The binder, a small helical protein of 63 residues, covers a mixed surface on its target: nonpolar strand residues in the middle, a flexible-looking tail along one edge, and charged residues close by. The target is the molybdopterin synthase sulfur carrier subunit from the Asgard group, a small protein whose family carries sulfur for molybdenum cofactor synthesis. Every structure and every outcome described here was computed, not measured, so experiments might show different effects on binding.

Target sequence: MTIKIEFRGPLESHGIQTTYHVDVQTRRRVRDVLDGLLQQNGGLEEIFSNLRTIEQNTMILLNEKDVTLFDGLDTKIEDGDNLLVLPLVHGG

Starting binder sequence: MSEREEVLRKLSPEFREKFEKFIRYLGDPDKIELMYKYIEEDPEEFQRVFEDVADIVLRSAAQ

The predicted pose of the binder on its target:
Amino acid sequence: MTIKIEFRGPLESHGIQTTYHVDVQTRRRVRDVLDGLLQQNGGLEEIFSNLRTIEQNTMILLNEKDVTLFDGLDTKIEDGDNLLVLPLVHGG
Amino acid sequence: MSEREEVLRKLSPEFREKFEKFIRYLGDPDKIELMYKYIEEDPEEFQRVFEDVADIVLRSAAQ
Repeated sequence: MTIKIEFRGPLESHGIQTTYHVDVQTRRRVRDVLDGLLQQNGGLEEIFSNLRTIEQNTMILLNEKDVTLFDGLDTKIEDGDNLLVLPLVHGG
Repeated sequence: MSEREEVLRKLSPEFREKFEKFIRYLGDPDKIELMYKYIEEDPEEFQRVFEDVADIVLRSAAQ
């Protein structure tokens, strides 16, 4: 199962990769994918911090729809899904 | 004129129109307030980050 994840914001000006293709197990949740990326990518962690901060300060789109329409970070992902993570605060 | 209307004047007219529709769809007042603060601090960056997002979300919501 492969999904695409795009982060928007000042990442390019900080030299940080914005798009990731992640191979995940069936029934993994949005939180599991994000947590894994933050743990493996110090640059992402520096900008987005942790899942609690992401939940409060970003908007997350699963296939162009806000995850709050589903189960939020607990929403299960499927093969071919697209995530878009948008910062709602100015990163400086 | 309200404080929020002054902030929105920092956006291009075309982007502002899309943004106003988008925030009615979003409906989360705390997150909407974060976006107004973002625009006030750096309207050019906000417009770049949200360049096509309003169109995408509004198209999906029309289903």

In the starting model, F22 on the binder's helix 2 and L26 in the loop after it rested against the target's M59. Helix 3 followed the target's tail, with L34, M35 and Y38 meeting L88 and its neighbors V89 and H90, while the side chain of K31 hydrogen-bonded to the backbone of E55 and T58. Helix 4 crossed the strands near L61 and L86, and its D52 formed a salt bridge with the target's R8. Each round below tested one substitution on the template, meaning the best design so far.

## Round 1: Y25->L

This substitution replaced an aromatic residue on the binder's helix 2 with a smaller, aliphatic one. With Y25->L made, binding to the target was likely to be comparable, and the template was kept. Y25 had only grazed the target's L69, and L25 held no lasting contact at all. The position probably sat too far out for its side chain to matter much.

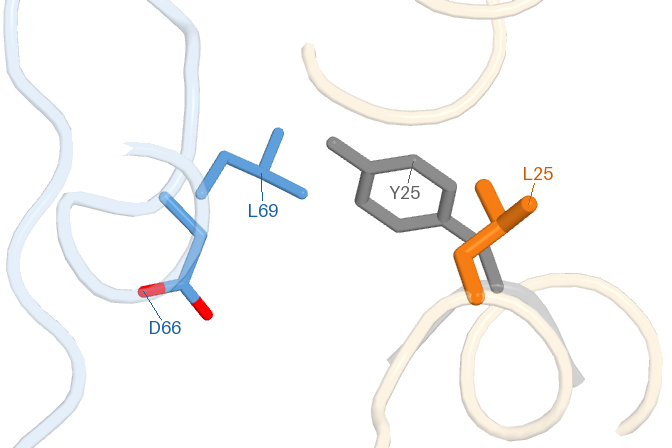
Y25->L near target residues D66 and L69, with the old side chain in gray, the new one in orange and the target in blue. Throughout, dashed lines are the polar contacts of just the one model drawn; the discussion ignores those that don't recur across predictions.

## Round 2: E45->Q

Here a charged side chain at the start of helix 4 became a neutral one of similar size. Owing to E45->Q, the complex was predicted to stay as intact as before, and the template did not change. E45 had hydrogen-bonded to the target's H90; Q45 made only faint contact with H90 and P10. The prediction therefore seemed to depend little on that hydrogen bond.

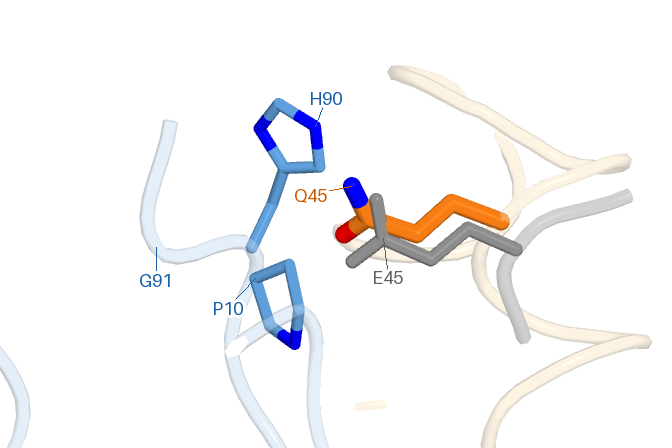
E45->Q beside target residues P10, H90 and G91.

## Round 3: V53->I

V53, in the middle of helix 4, faced the target's strands, and isoleucine added one carbon to it. Entry note: the V53->I variant was predicted to bind the target about as tightly as the template, which stayed in place. V53 had rested on L86; I53 kept that contact and also reached R8. The added bulk was evidently tolerated in the model, but the extra contact brought no visible gain.

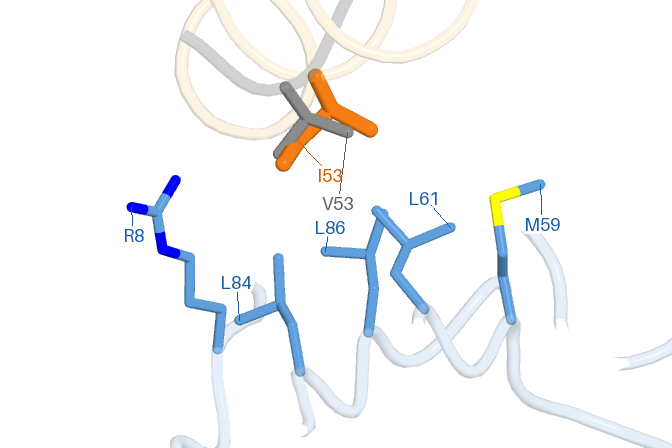
V53->I against target residues R8, M59, L61, L84 and L86.

## Round 4: G27->P

G27 lay in the loop between the binder's helices 2 and 3, and proline gave it a side chain. If G27->P was made, binding to the target was likely to be better, so P27 was carried forward in the new template. Glycine had held no lasting contact with the target, whereas P27 lay against T68 and L69. The new nonpolar contact probably helped.

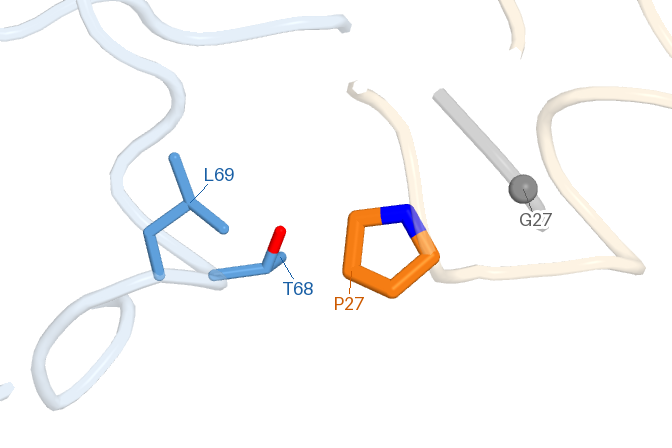
G27->P beside target residues T68 and L69.

## Round 5: F50->Y

This substitution added a hydroxyl group to an aromatic ring on helix 4. Owing to F50->Y, the modelled complex held together as before, and F50 stayed in the template. F50 had touched the target's L86 and L88. Y50 kept L86, lost L88, and gained a side-chain hydrogen bond to the backbone of P87. One polar contact may have made up for one nonpolar contact, though several small shifts elsewhere blur the comparison.

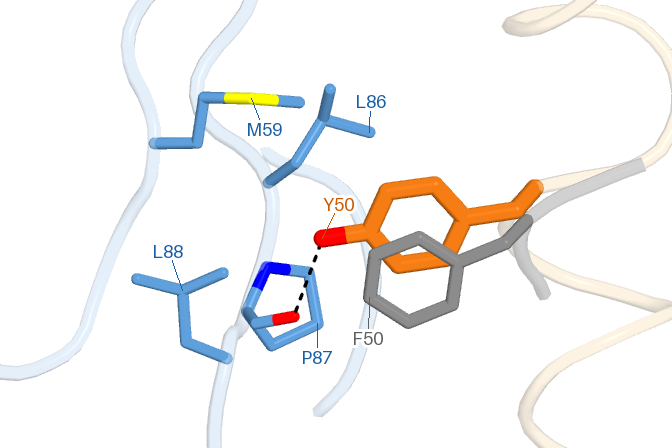
F50->Y near target residues M59, L86, P87 and L88.

## Round 6: Y38->M

Y38, on helix 3, faced the target's tail, and methionine replaced its ring with a flexible, nonpolar chain. Entry note: the Y38->M variant was predicted to bind the target less tightly than the template, so Y38 was retained. The tyrosine had covered L88, V89 and H90, but M38 kept only L88. Binder residues L34 and D42 also lost their contacts with V89 and H90. The broad aromatic ring probably covered the tail better than the slimmer chain could.

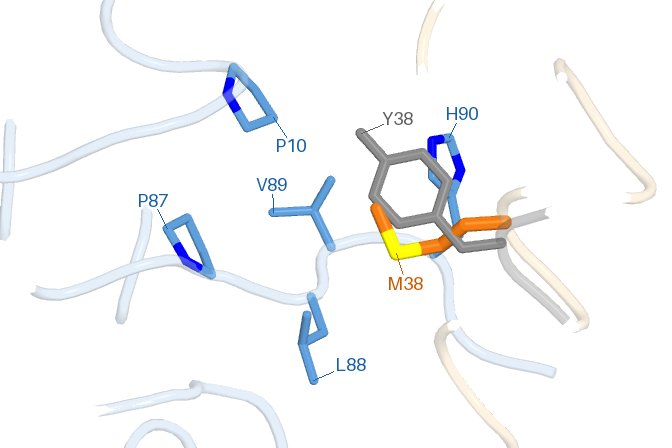
Y38->M along target residues P10, P87, L88, V89 and H90.

## Round 7: F50->M

The same helix 4 position was tested again, this time with a flexible nonpolar side chain in place of the ring. With F50->M, binding to the target was likely to be comparable, and the template kept F50. M50 still lay against L86 and exchanged the contact with L88 for one with M59. Taken with round 5, this suggests that the site accepts different side chains of good size, and does not strictly need a phenylalanine.

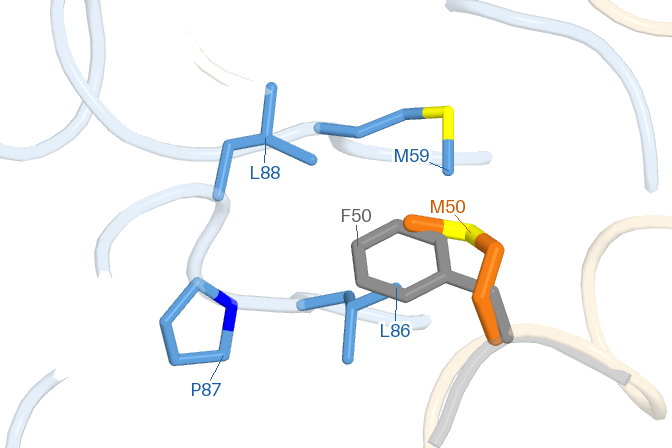
F50->M near target residues M59, L86, P87 and L88.

## Round 8: L34->S

L34, on helix 3, rested on the target's L88 and V89, and serine was both smaller and polar. Owing to L34->S, the complex was predicted to weaken, and L34 stayed. S34 still met L88 but lost V89. Elsewhere F22 lost M59 and F50 lost L88, while M35 and V49 picked up contacts. The loss of nonpolar bulk beside a nonpolar patch is the likeliest reason.

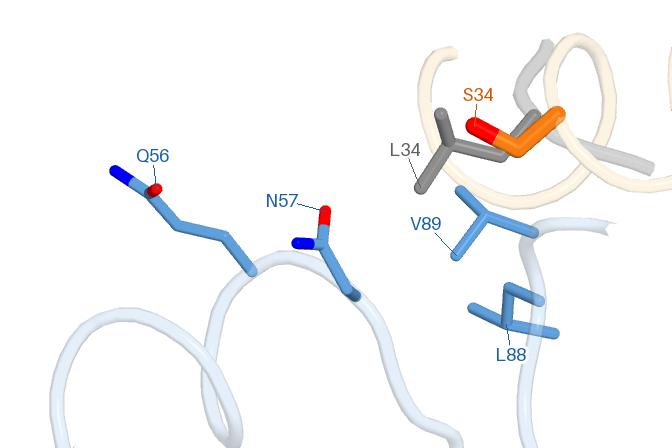
L34->S near target residues Q56, N57, L88 and V89.

## Round 9: L34->A

Alanine shortened the same side chain but kept it nonpolar. Entry note: the L34->A variant was predicted to bind the target less tightly than the template, which therefore remained unchanged. Where leucine had covered both L88 and V89, A34 only brushed L88. Because alanine is not polar, this result suggests that lost size was enough to do harm at this position.

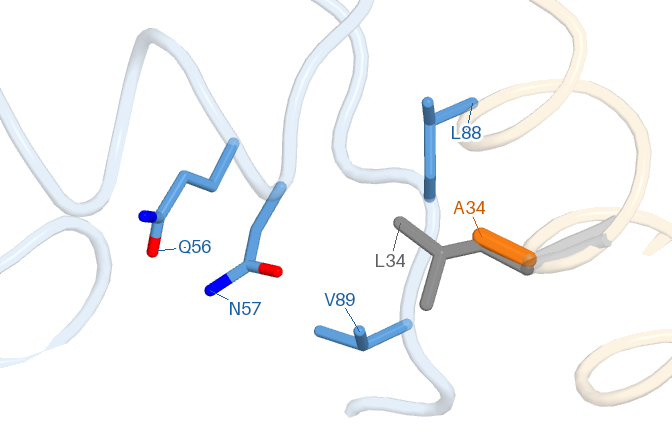
L34->A near target residues Q56, N57, L88 and V89.

## Round 10: L34->V

Valine was the mildest change tried at this position, only one carbon smaller than leucine. If L34->V was made, binding to the target was likely to be poorer, and L34 was kept once more. V34 still touched both L88 and V89, so the listed contacts do not explain the drop. All three replacements were smaller than leucine, which makes size a reasonable, though unproven, explanation.

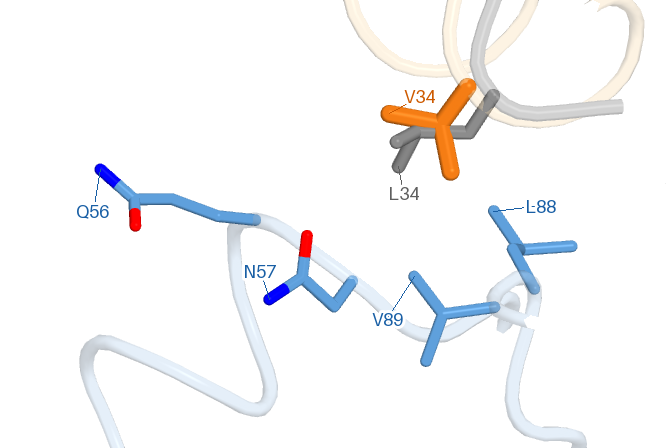
L34->V near target residues Q56, N57, L88 and V89.

## Round 11: L26->F

L26 sat in the loop after helix 2, against the target's M59, and phenylalanine put a bulkier ring there. Owing to L26->F, the modelled complex weakened, and L26 stayed in the template. F26 kept its contact with M59, but its neighbor P27 lost L69 and V49 lost G9. The larger ring may have fitted less well beside P27, whose own contacts were disturbed.

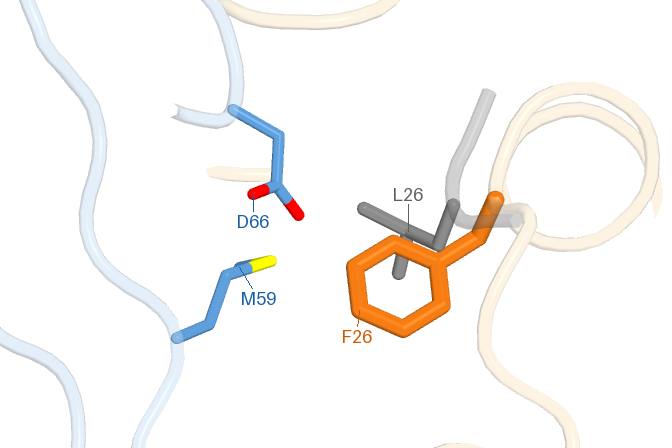
L26->F near target residues M59 and D66.

## Round 12: M35->Y

On helix 3, a flexible methionine gave way to a larger aromatic residue. Entry note: the M35->Y variant was predicted to bind the target less tightly than the template, so M35 was kept. Y35 held on to L88 and added M59, and K31 gained Q56. In exchange, L26 lost M59 and L34 lost V89. Contacts were traded rather than simply lost, so they do not clearly account for the result.

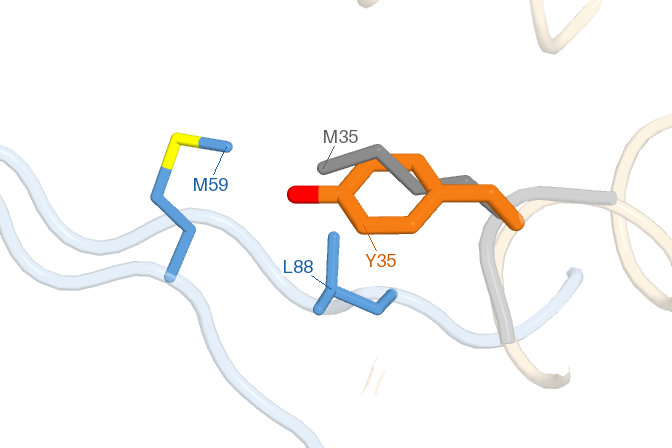
M35->Y near target residues M59 and L88.

## Round 13: I56->R

I56, toward the end of helix 4, was nonpolar but lay against the target's acidic E64. Arginine introduced a long side chain with a positive charge. With I56->R made, binding to the target was likely to be far better, and R56 joined P27 in the new template. R56 formed salt bridges with E6 and E64, despite lying close to the like-charged R8, and V57 lost its contact with L61. Pairing opposite charges probably outweighed both drawbacks.

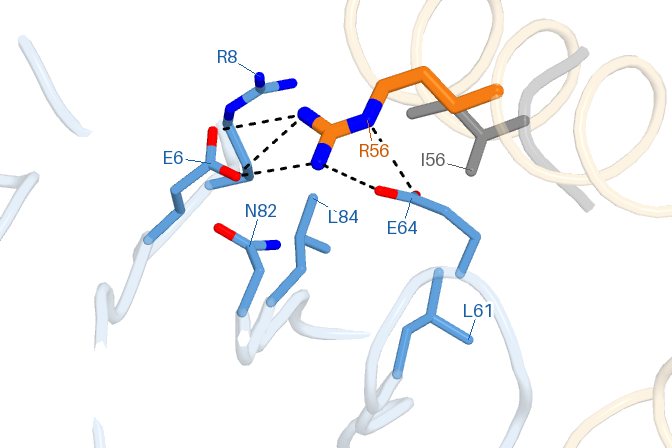
I56->R among target residues E6, R8, L61, E64, N82 and L84.

## Round 14: R56->W

Tryptophan kept a large side chain at this position but removed the charge. Owing to R56->W, the complex was predicted to weaken greatly, and R56 stayed. W56 touched L61, E64 and L84, yet both salt bridges were gone. Contacts made by L26 and P27 with D66, and by P27 with T68, also disappeared. Nonpolar bulk apparently could not replace a positive charge beside two acids.

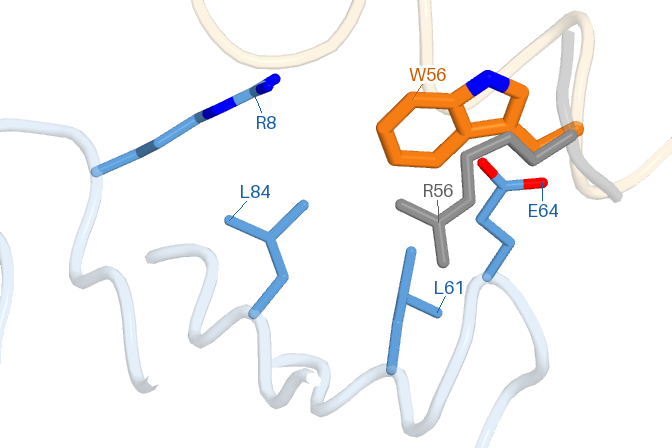
R56->W near target residues R8, L61, E64 and L84, with the old binder laid onto the new pose.

## Round 15: V53->I

This substitution returned, now on a template carrying P27 and R56. Entry note: the V53->I variant was again predicted to bind the target about as tightly as the template, which kept V53. Valine rested on L84 and L86; isoleucine held both and added R8. As in the earlier test, one more carbon was accepted without a clear benefit.

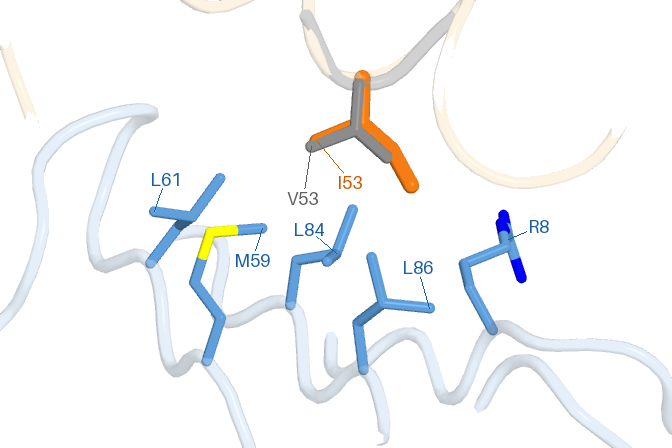
V53->I on the newer template, with target residues R8, M59, L61, L84 and L86.

## Round 16: R56->K

Lysine preserved the positive charge at position 56 but carried it on a smaller end group. If R56->K was made, binding to the target was likely to be far poorer, so R56 was retained. K56 still lay against E64 and near R8, but it formed neither salt bridge. Charge alone was evidently not enough in the model; arginine's broader charged group may be better able to engage two acids at once.

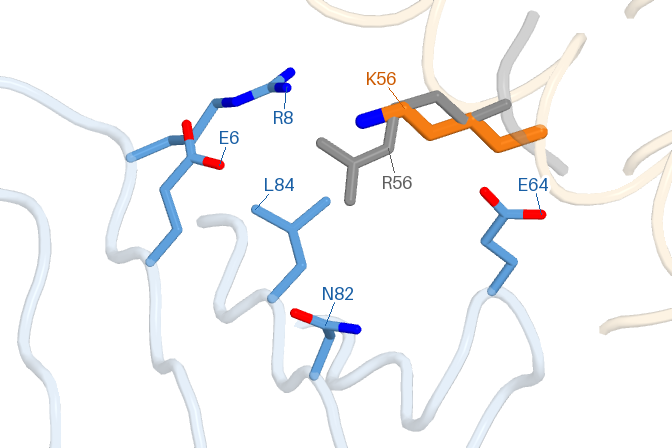
R56->K among target residues E6, R8, E64, N82 and L84.

## Round 17: V49->M

V49, near the start of helix 4, touched the target's G9, and methionine offered a longer nonpolar chain. Owing to V49->M, the modelled complex stayed about as strong as before, and V49 remained. M49 kept G9 and added R8, while M35 gained M59. As with V53->I, extra contact with R8 brought no clear gain, perhaps because a nonpolar chain offers a charged residue little.

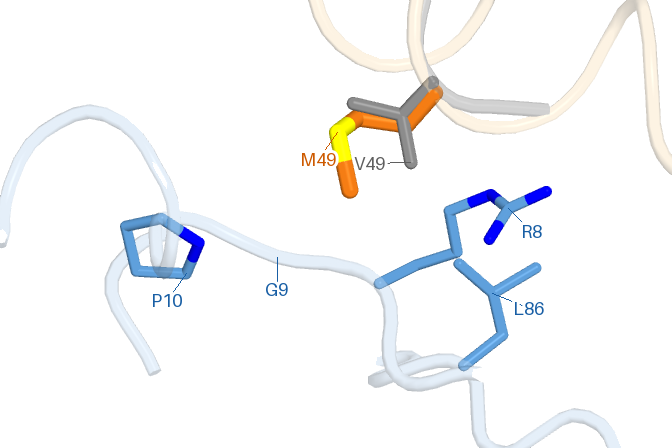
V49->M near target residues R8, G9, P10 and L86.

## Round 18: E41->P

E41 sat at the end of helix 3, against the target's H90, and proline removed both its charge and its flexibility. Entry note: the E41->P variant was predicted to bind the target about as tightly as the template, which kept E41. P41 scarcely met H90, and L34 lost V89. The E41 contact therefore appeared to contribute little to predicted binding.

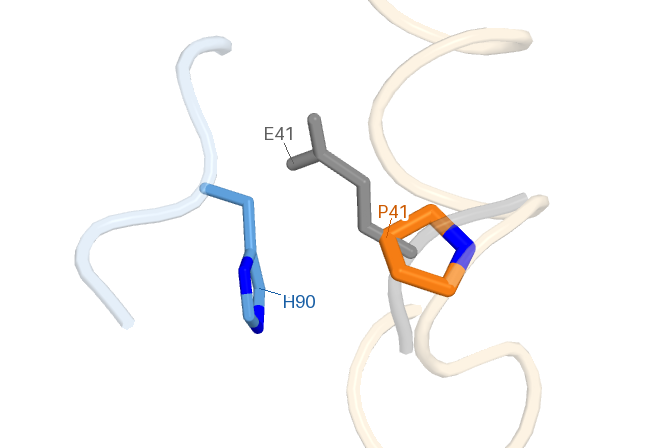
E41->P beside target residue H90.

## The final design

The best design overall was the template from round 13, carrying G27->P and I56->R. It was predicted to bind far better than the starting binder, with the larger gain coming when R56 was added.

Final binder sequence: MSEREEVLRKLSPEFREKFEKFIRYLPDPDKIELMYKYIEEDPEEFQRVFEDVADRVLRSAAQ

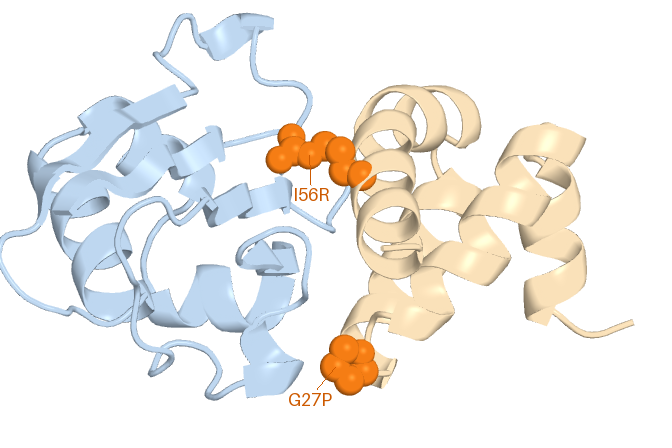
The whole final complex, with the target in pale blue, the binder in pale orange and the changed side chains as orange spheres.

## What this target wants from a binder

The predictions favor a binder that treats this surface as two neighborhoods. Beside the target's E6 and E64, they favor arginine at position 56. Isoleucine, tryptophan and lysine there all lacked the paired salt bridges and all ranked far behind, so neither bulk nor positive charge alone was a substitute.

Along the nonpolar tail, the predictions favor leucine at position 34, where every smaller side chain tried did worse, and tyrosine at 38, where only methionine was tested. Leucine at 26 and methionine at 35 also did better than the larger aromatic residues tried there. In the loop, proline at 27 was favored over glycine, probably for its contact with T68 and L69.

Other positions were more forgiving. Position 50 accepted phenylalanine, tyrosine or methionine, and the modest nonpolar enlargements at 49 and 53 changed little. The single substitutions at 25, 41 and 45 were also tolerated, so the contacts of E41 and E45 with H90 seem to be poor places to look for large gains. K31 and D52 made polar contacts throughout the design's core interface but were never varied, so their importance remains open.

What the predictions advise against is trimming L34, swapping Y38 for a slimmer chain, crowding positions 26 and 35 with larger rings, or giving up the arginine that faces the two acids.